# Mutating a nanobody against a phage-related protein

The target was a phage-related protein from Pseudomonadota, possibly a single domain of it.

Target sequence: MKRIEFRGTALVDLRDFPQSIKRDAGFQLDKVQNGLPPDDFKPMKTIGAGVVELRVRDESGAFRVVYVAKFESAIYLLHCFQKKTPKGRQA

Starting nanobody, numbered sequentially along the chain: QVQLQESGGGLVQAGGSLRLSCTTSGFTSGINSMSWFRQAPGEEREFVGAIISIVDFTDYADSVKGRFTISRDNAKNTFYLQMNSLKTEDTAVYYCAKLRNGRGFRNPEGYMYWGQGTQVTVSS

Every structure and binding outcome here came from computation, and none from measurement.

## CDR1, CDR2 and the target's N-terminal region

The first mutant, F57->P, replaced a CDR2 ring that rested against target R23. Predicted affinity fell below that of the starting design, which remained the incumbent, the design to beat. No reliable bound arrangement emerged. Proline may have removed useful packing against the long arginine side chain, or distorted the loop.

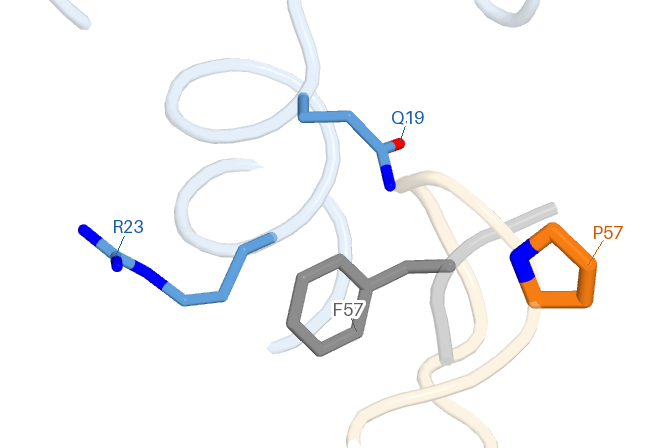
F57->P is overlaid on the earlier pose near target Q19 and R23, with the old side chain gray, the new one orange and target residues blue. Dashes in these pictures mark polar contacts in a single prediction; some don't hold up in repeat predictions, and the text doesn't count them.

In CDR1, T28->Q changed a residue that hydrogen-bonded to the backbone of target M1. Predicted affinity held steady, so the mutation was not kept. Glutamine packed against M1 instead, suggesting that this chain end accepted either kind of contact.

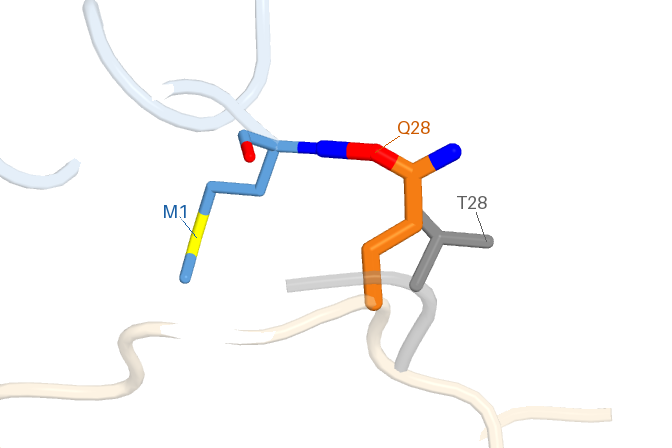
T28->Q is shown beside target M1, with the old binder overlaid on the new pose.

I31->W enlarged a side chain that only grazed target M1. There was little change in predicted affinity. Tryptophan merely brushed target Q33, and CDR3 gained contacts while CDR2 lost some, perhaps an even exchange.

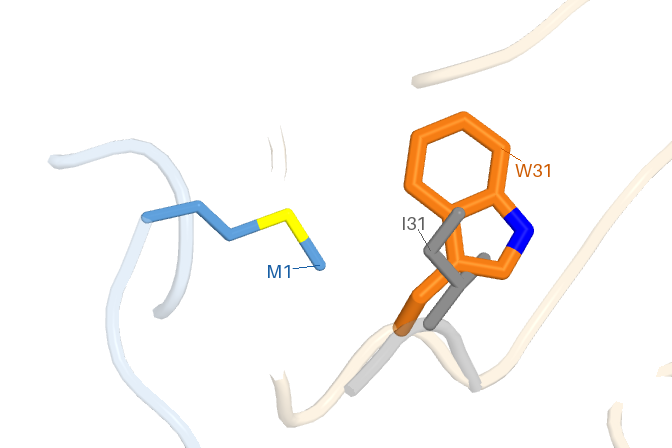
I31->W is shown with target M1.

D56->T removed the charge from a residue that packed against target R15 and formed a salt bridge with it. Predicted affinity stayed level. Threonine preserved the packing and hydrogen-bonded to target K22, which may have compensated for the lost ion pair.

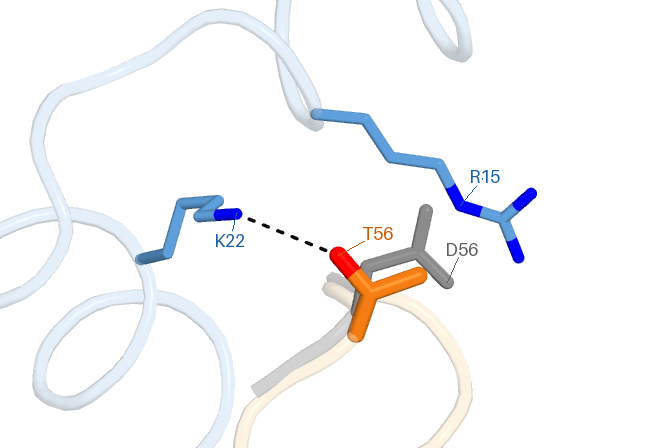
D56->T appears with target R15 and K22.

S29->F replaced a serine that lay against target R3 and hydrogen-bonded to the backbone of M1 and R3. The mutant roughly matched the incumbent in predicted affinity. The ring packed against target M1, K2 and Q33, but neighboring binder T28 and CDR2 lost hydrogen bonds, plausibly cancelling any benefit.

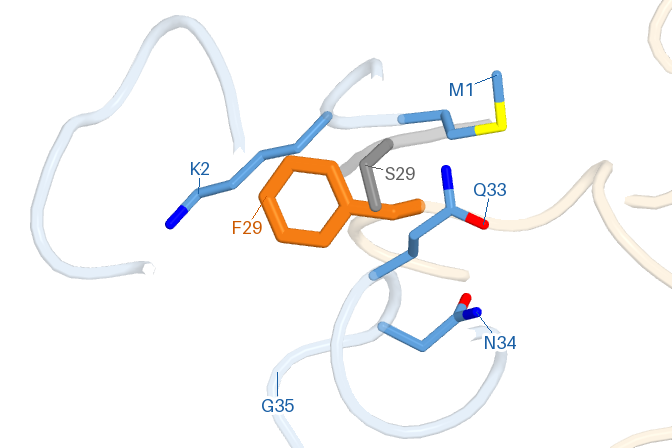
S29->F is shown among target M1, K2, Q33, N34 and G35, with the old binder overlaid on the new pose.

## The loops along the target's helices

G30->S + N32->Y + G102->V altered CDR1 and CDR3. Binder G30 had skimmed target R3 and Q33, N32 had hydrogen-bonded to Q33, and G102 had brushed target F27 and K31. Predicted affinity hardly moved. The backbone of S30 now bonded to Q33, Y32 packed against target I4 and Q33, and V102 met target F27. The contacts did not explain why this extra packing brought no gain.

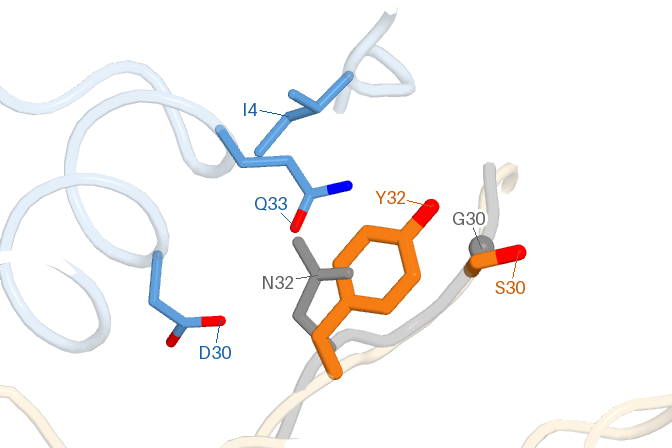
N32->Y + G30->S appears with target I4, D30 and Q33.

Next came F27->L + I52->G + N101->I. The binder's F27 had rested on target M1, I52 had covered target R23, G26 and F27, and N101 had grazed target K31. Predicted affinity was essentially unchanged. G52 had no stable partner, and L27 and I101 made only glancing contact. However, the nanobody shifted and brought its I31 onto target I4, so new CDR1 contacts may have offset the losses.

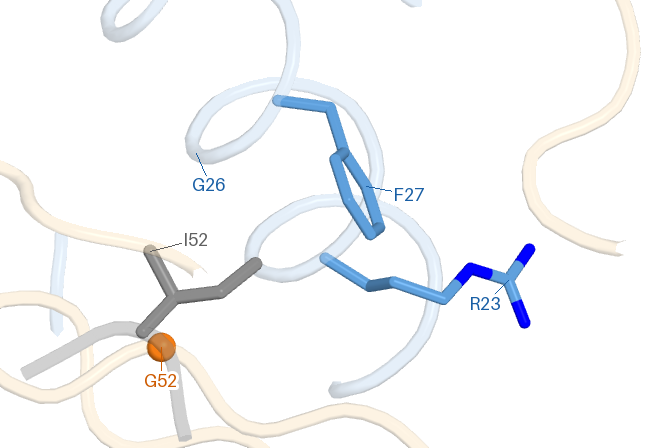
I52->G is shown with target R23, G26 and F27.

I52->Y + R100->Q + F105->Y changed the same isoleucine, along with R100, which had no stable partner, and F105, which leaned on target F27. Again, predicted affinity neither rose nor fell appreciably. Y52 covered target G26 and F27, Y105 took over R23, and Q100 brushed L36. The tyrosines apparently shared out the same helical surface between them.

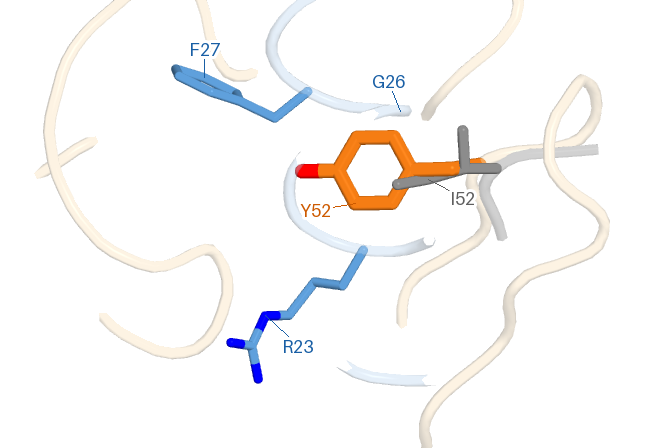
I52->Y is shown with target R23, G26 and F27.

G30->Y + I54->D + V55->S changed the lightly engaged glycine and the tip of CDR2. Binder I54 had packed against target I4 and F6, and V55 against L14, K22 and G26, while their backbones bonded to R15 and K22, respectively. Predicted affinity fell sharply, and the nanobody could not be placed reliably. Polar groups pay a price for leaving water to face hydrophobic residues, which was a likely cause, although Y30 may have contributed.

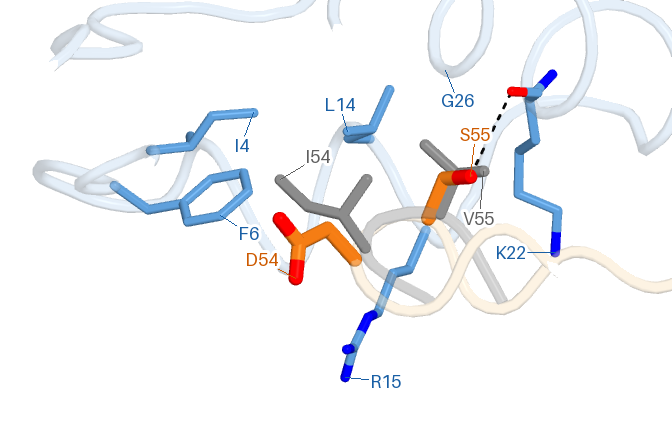
I54->D + V55->S appears among target I4, F6, L14, R15, K22 and G26.

S33->L + V55->Q + D56->Y replaced that valine, the serine that hydrogen-bonded to target D30, and the aspartate paired with target R15. A large fall in predicted affinity followed, again without a dependable bound model. Both polar replacements of V55 had now accompanied heavy losses, suggesting a need for a compact nonpolar residue, though neither was tested alone. The starting design was still the incumbent.

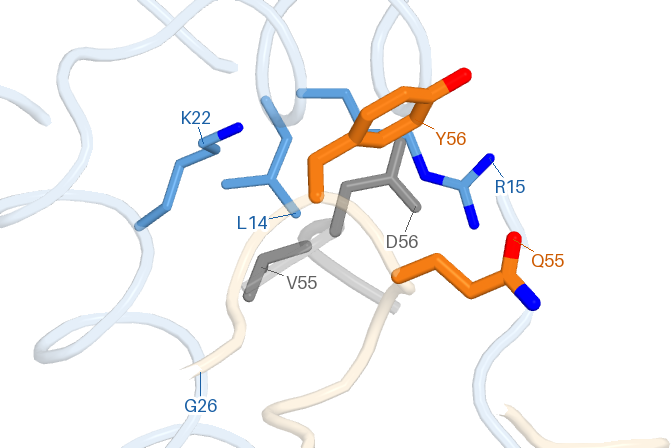
V55->Q + D56->Y is overlaid on the earlier pose beside target L14, R15, K22 and G26.

## Around target F27, D30 and Q33

S29->E + S33->P + D56->E revisited the binder residues that engaged target M1 and R3, D30, and R15, respectively. Predicted affinity rose, and this mutant became the incumbent. The backbone of E29 bonded to target Q33, and P33 packed against D30. E56 kept the R15 salt bridge and added a backbone hydrogen bond to K22. Binder I31 also settled onto target I4 and G26, while some contacts with M1 were lost. Proline may have favored a better-fitting CDR1 shape, but no single mutation could be credited.

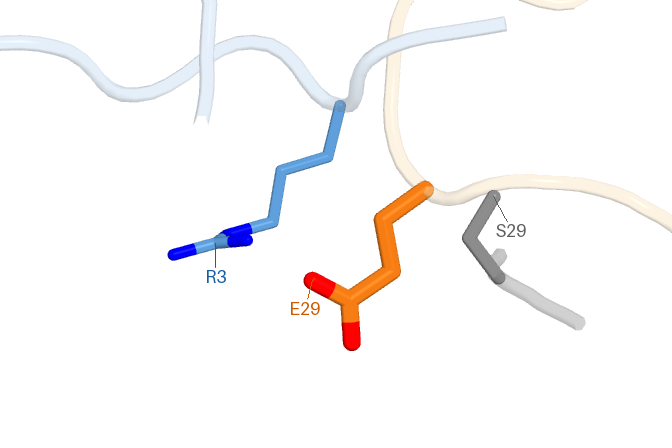
S29->E is shown near target R3, with the old binder overlaid on the new pose.

On that background, L99->P replaced a CDR3 leucine lying against target F27. Predicted affinity rose again, and the mutation was carried forward. Proline maintained the packing, and binder K98 regained the salt bridge to target D30 seen in the starting design. Because proline restricts backbone rotation, it may have held the adjacent lysine in position.

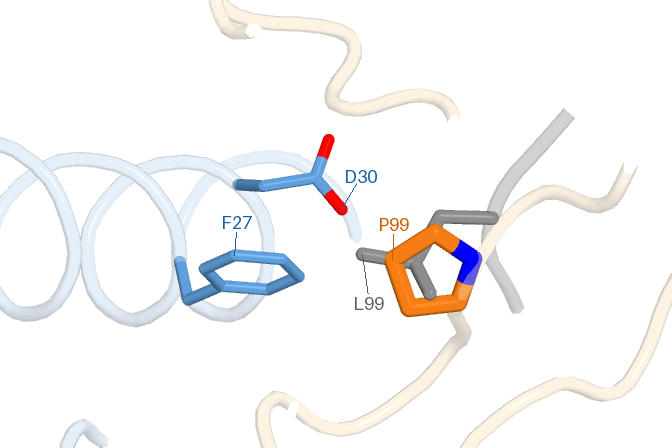
L99->P appears with target F27 and D30.

In G30->L + I52->Y + Y111->V, the old glycine had grazed target Q33, the isoleucine had covered R23, G26 and F27, and the tyrosine had brushed F27. Predicted affinity fell steeply, and the mutant was discarded. It gave no trustworthy complex to inspect. Since Y52 had been tolerated earlier, L30 or V111 seemed the likelier cause, unless the remodelled interface now left less room for the ring.

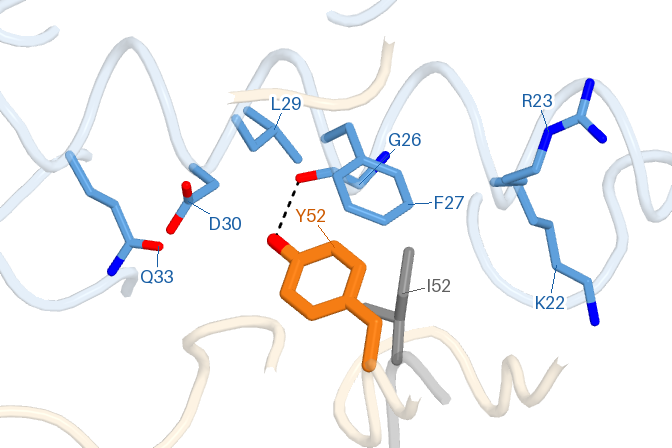
I52->Y is shown among target K22, R23, G26, F27, L29, D30 and Q33.

## CDR1 and its surroundings

M34->I changed a binder residue that had no persistent contact with the target. The result was a rise in predicted affinity and a new incumbent. Isoleucine had no stable partner either, but the backbone of binder R100 gained a hydrogen bond to target N34. The effect was presumably indirect, perhaps through packing within the nanobody that adjusted its loops.

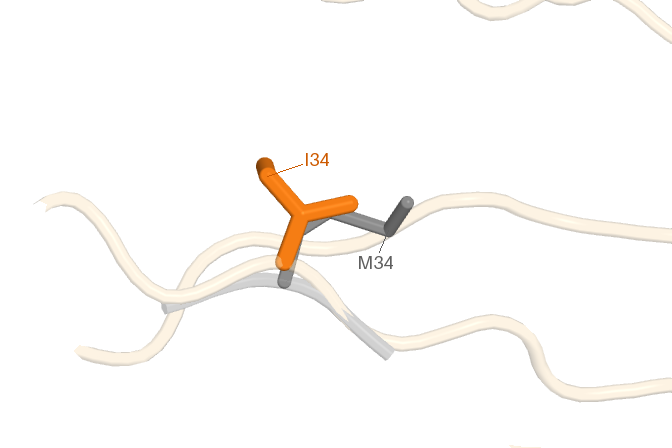
M34->I is shown with no target residue close enough to draw.

G30->N + P33->A + F57->Y replaced a glycine that skimmed target I4 and Q33, a proline that sat on F27 and D30, and a ring that lay against Q19 and R23. Predicted affinity fell far below the incumbent's. Y57 kept its partners, but A33 no longer packed against D30, N30 only grazed target M1, and binder T28 lost its packing on M1, K2 and R3. This pointed to a disturbed CDR1, without separating the mutations' effects.

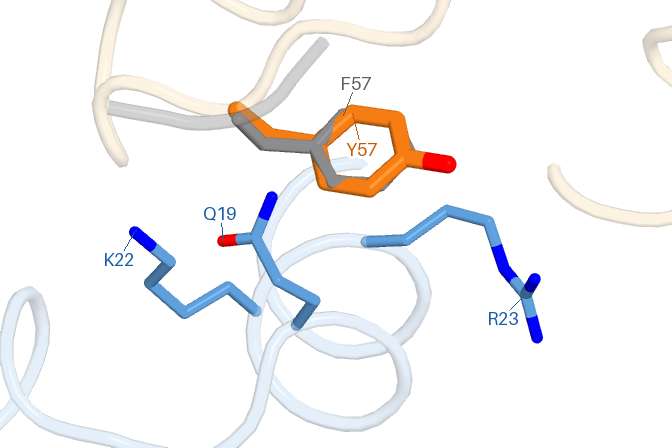
F57->Y appears with target Q19, K22 and R23.

N32->G removed a side chain that by now made only slight contact with target D30. Predicted affinity fell, and the incumbent stood. Glycine touched D30 just as lightly, but binder T28 lost packing on target K2 and R3, and E29 lost a backbone-to-backbone hydrogen bond with target I4. Tyrosine had been tolerated here in an earlier combination, so glycine's flexibility was a plausible cause.

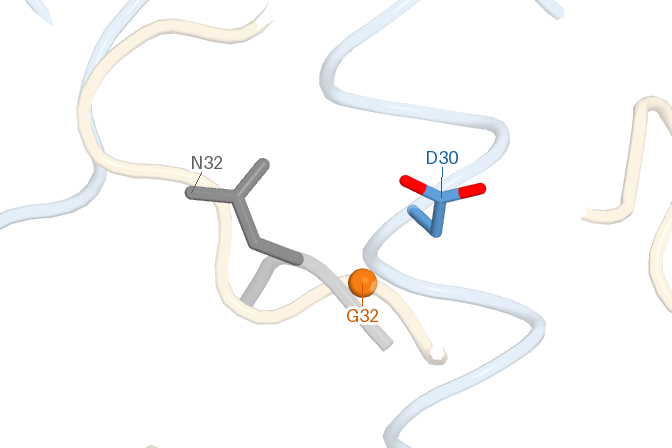
N32->G is shown beside target D30.

## The whole interface

The best design carried S29->E + S33->P + M34->I + D56->E + L99->P. Its predicted affinity was far above that of the starting nanobody, and its interface was modelled with confidence.

Final sequence: QVQLQESGGGLVQAGGSLRLSCTTSGFTEGINPISWFRQAPGEEREFVGAIISIVEFTDYADSVKGRFTISRDNAKNTFYLQMNSLKTEDTAVYYCAKPRNGRGFRNPEGYMYWGQGTQVTVSS

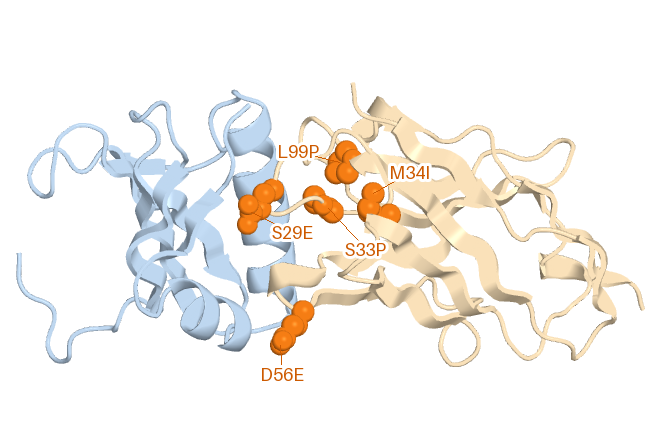
The final complex shows the target in pale blue and the binder in pale orange, with side chains that differ from the start as orange spheres.

The predictions favored a hydrophobic CDR2 tip, with I54 against target F6 and L11 and V55 against L14 and K22. Beside it, an aromatic ring at binder position 57 covered target Q19 and R23, and an acidic residue at 56 paired with R15, although threonine served about as well as aspartate. Nonpolar P33, I52, P99 and F105 surrounded target F27, while the positive K98 met target D30.

They also favored a CDR1 that placed T28 against the target's N-terminus, the backbone of E29 against I4 and Q33, and the nonpolar I31 against I4, G26, L29 and D30. Gains came with residues likely to shape the loops: P99 and I34 individually, and P33 in combination. Extra aromatic bulk alone brought no predicted benefit. The changes to avoid were proline at 57, glycine at 32 and, less certainly because they came only in combinations, polar residues at 54 or 55 and anything larger than serine at 30.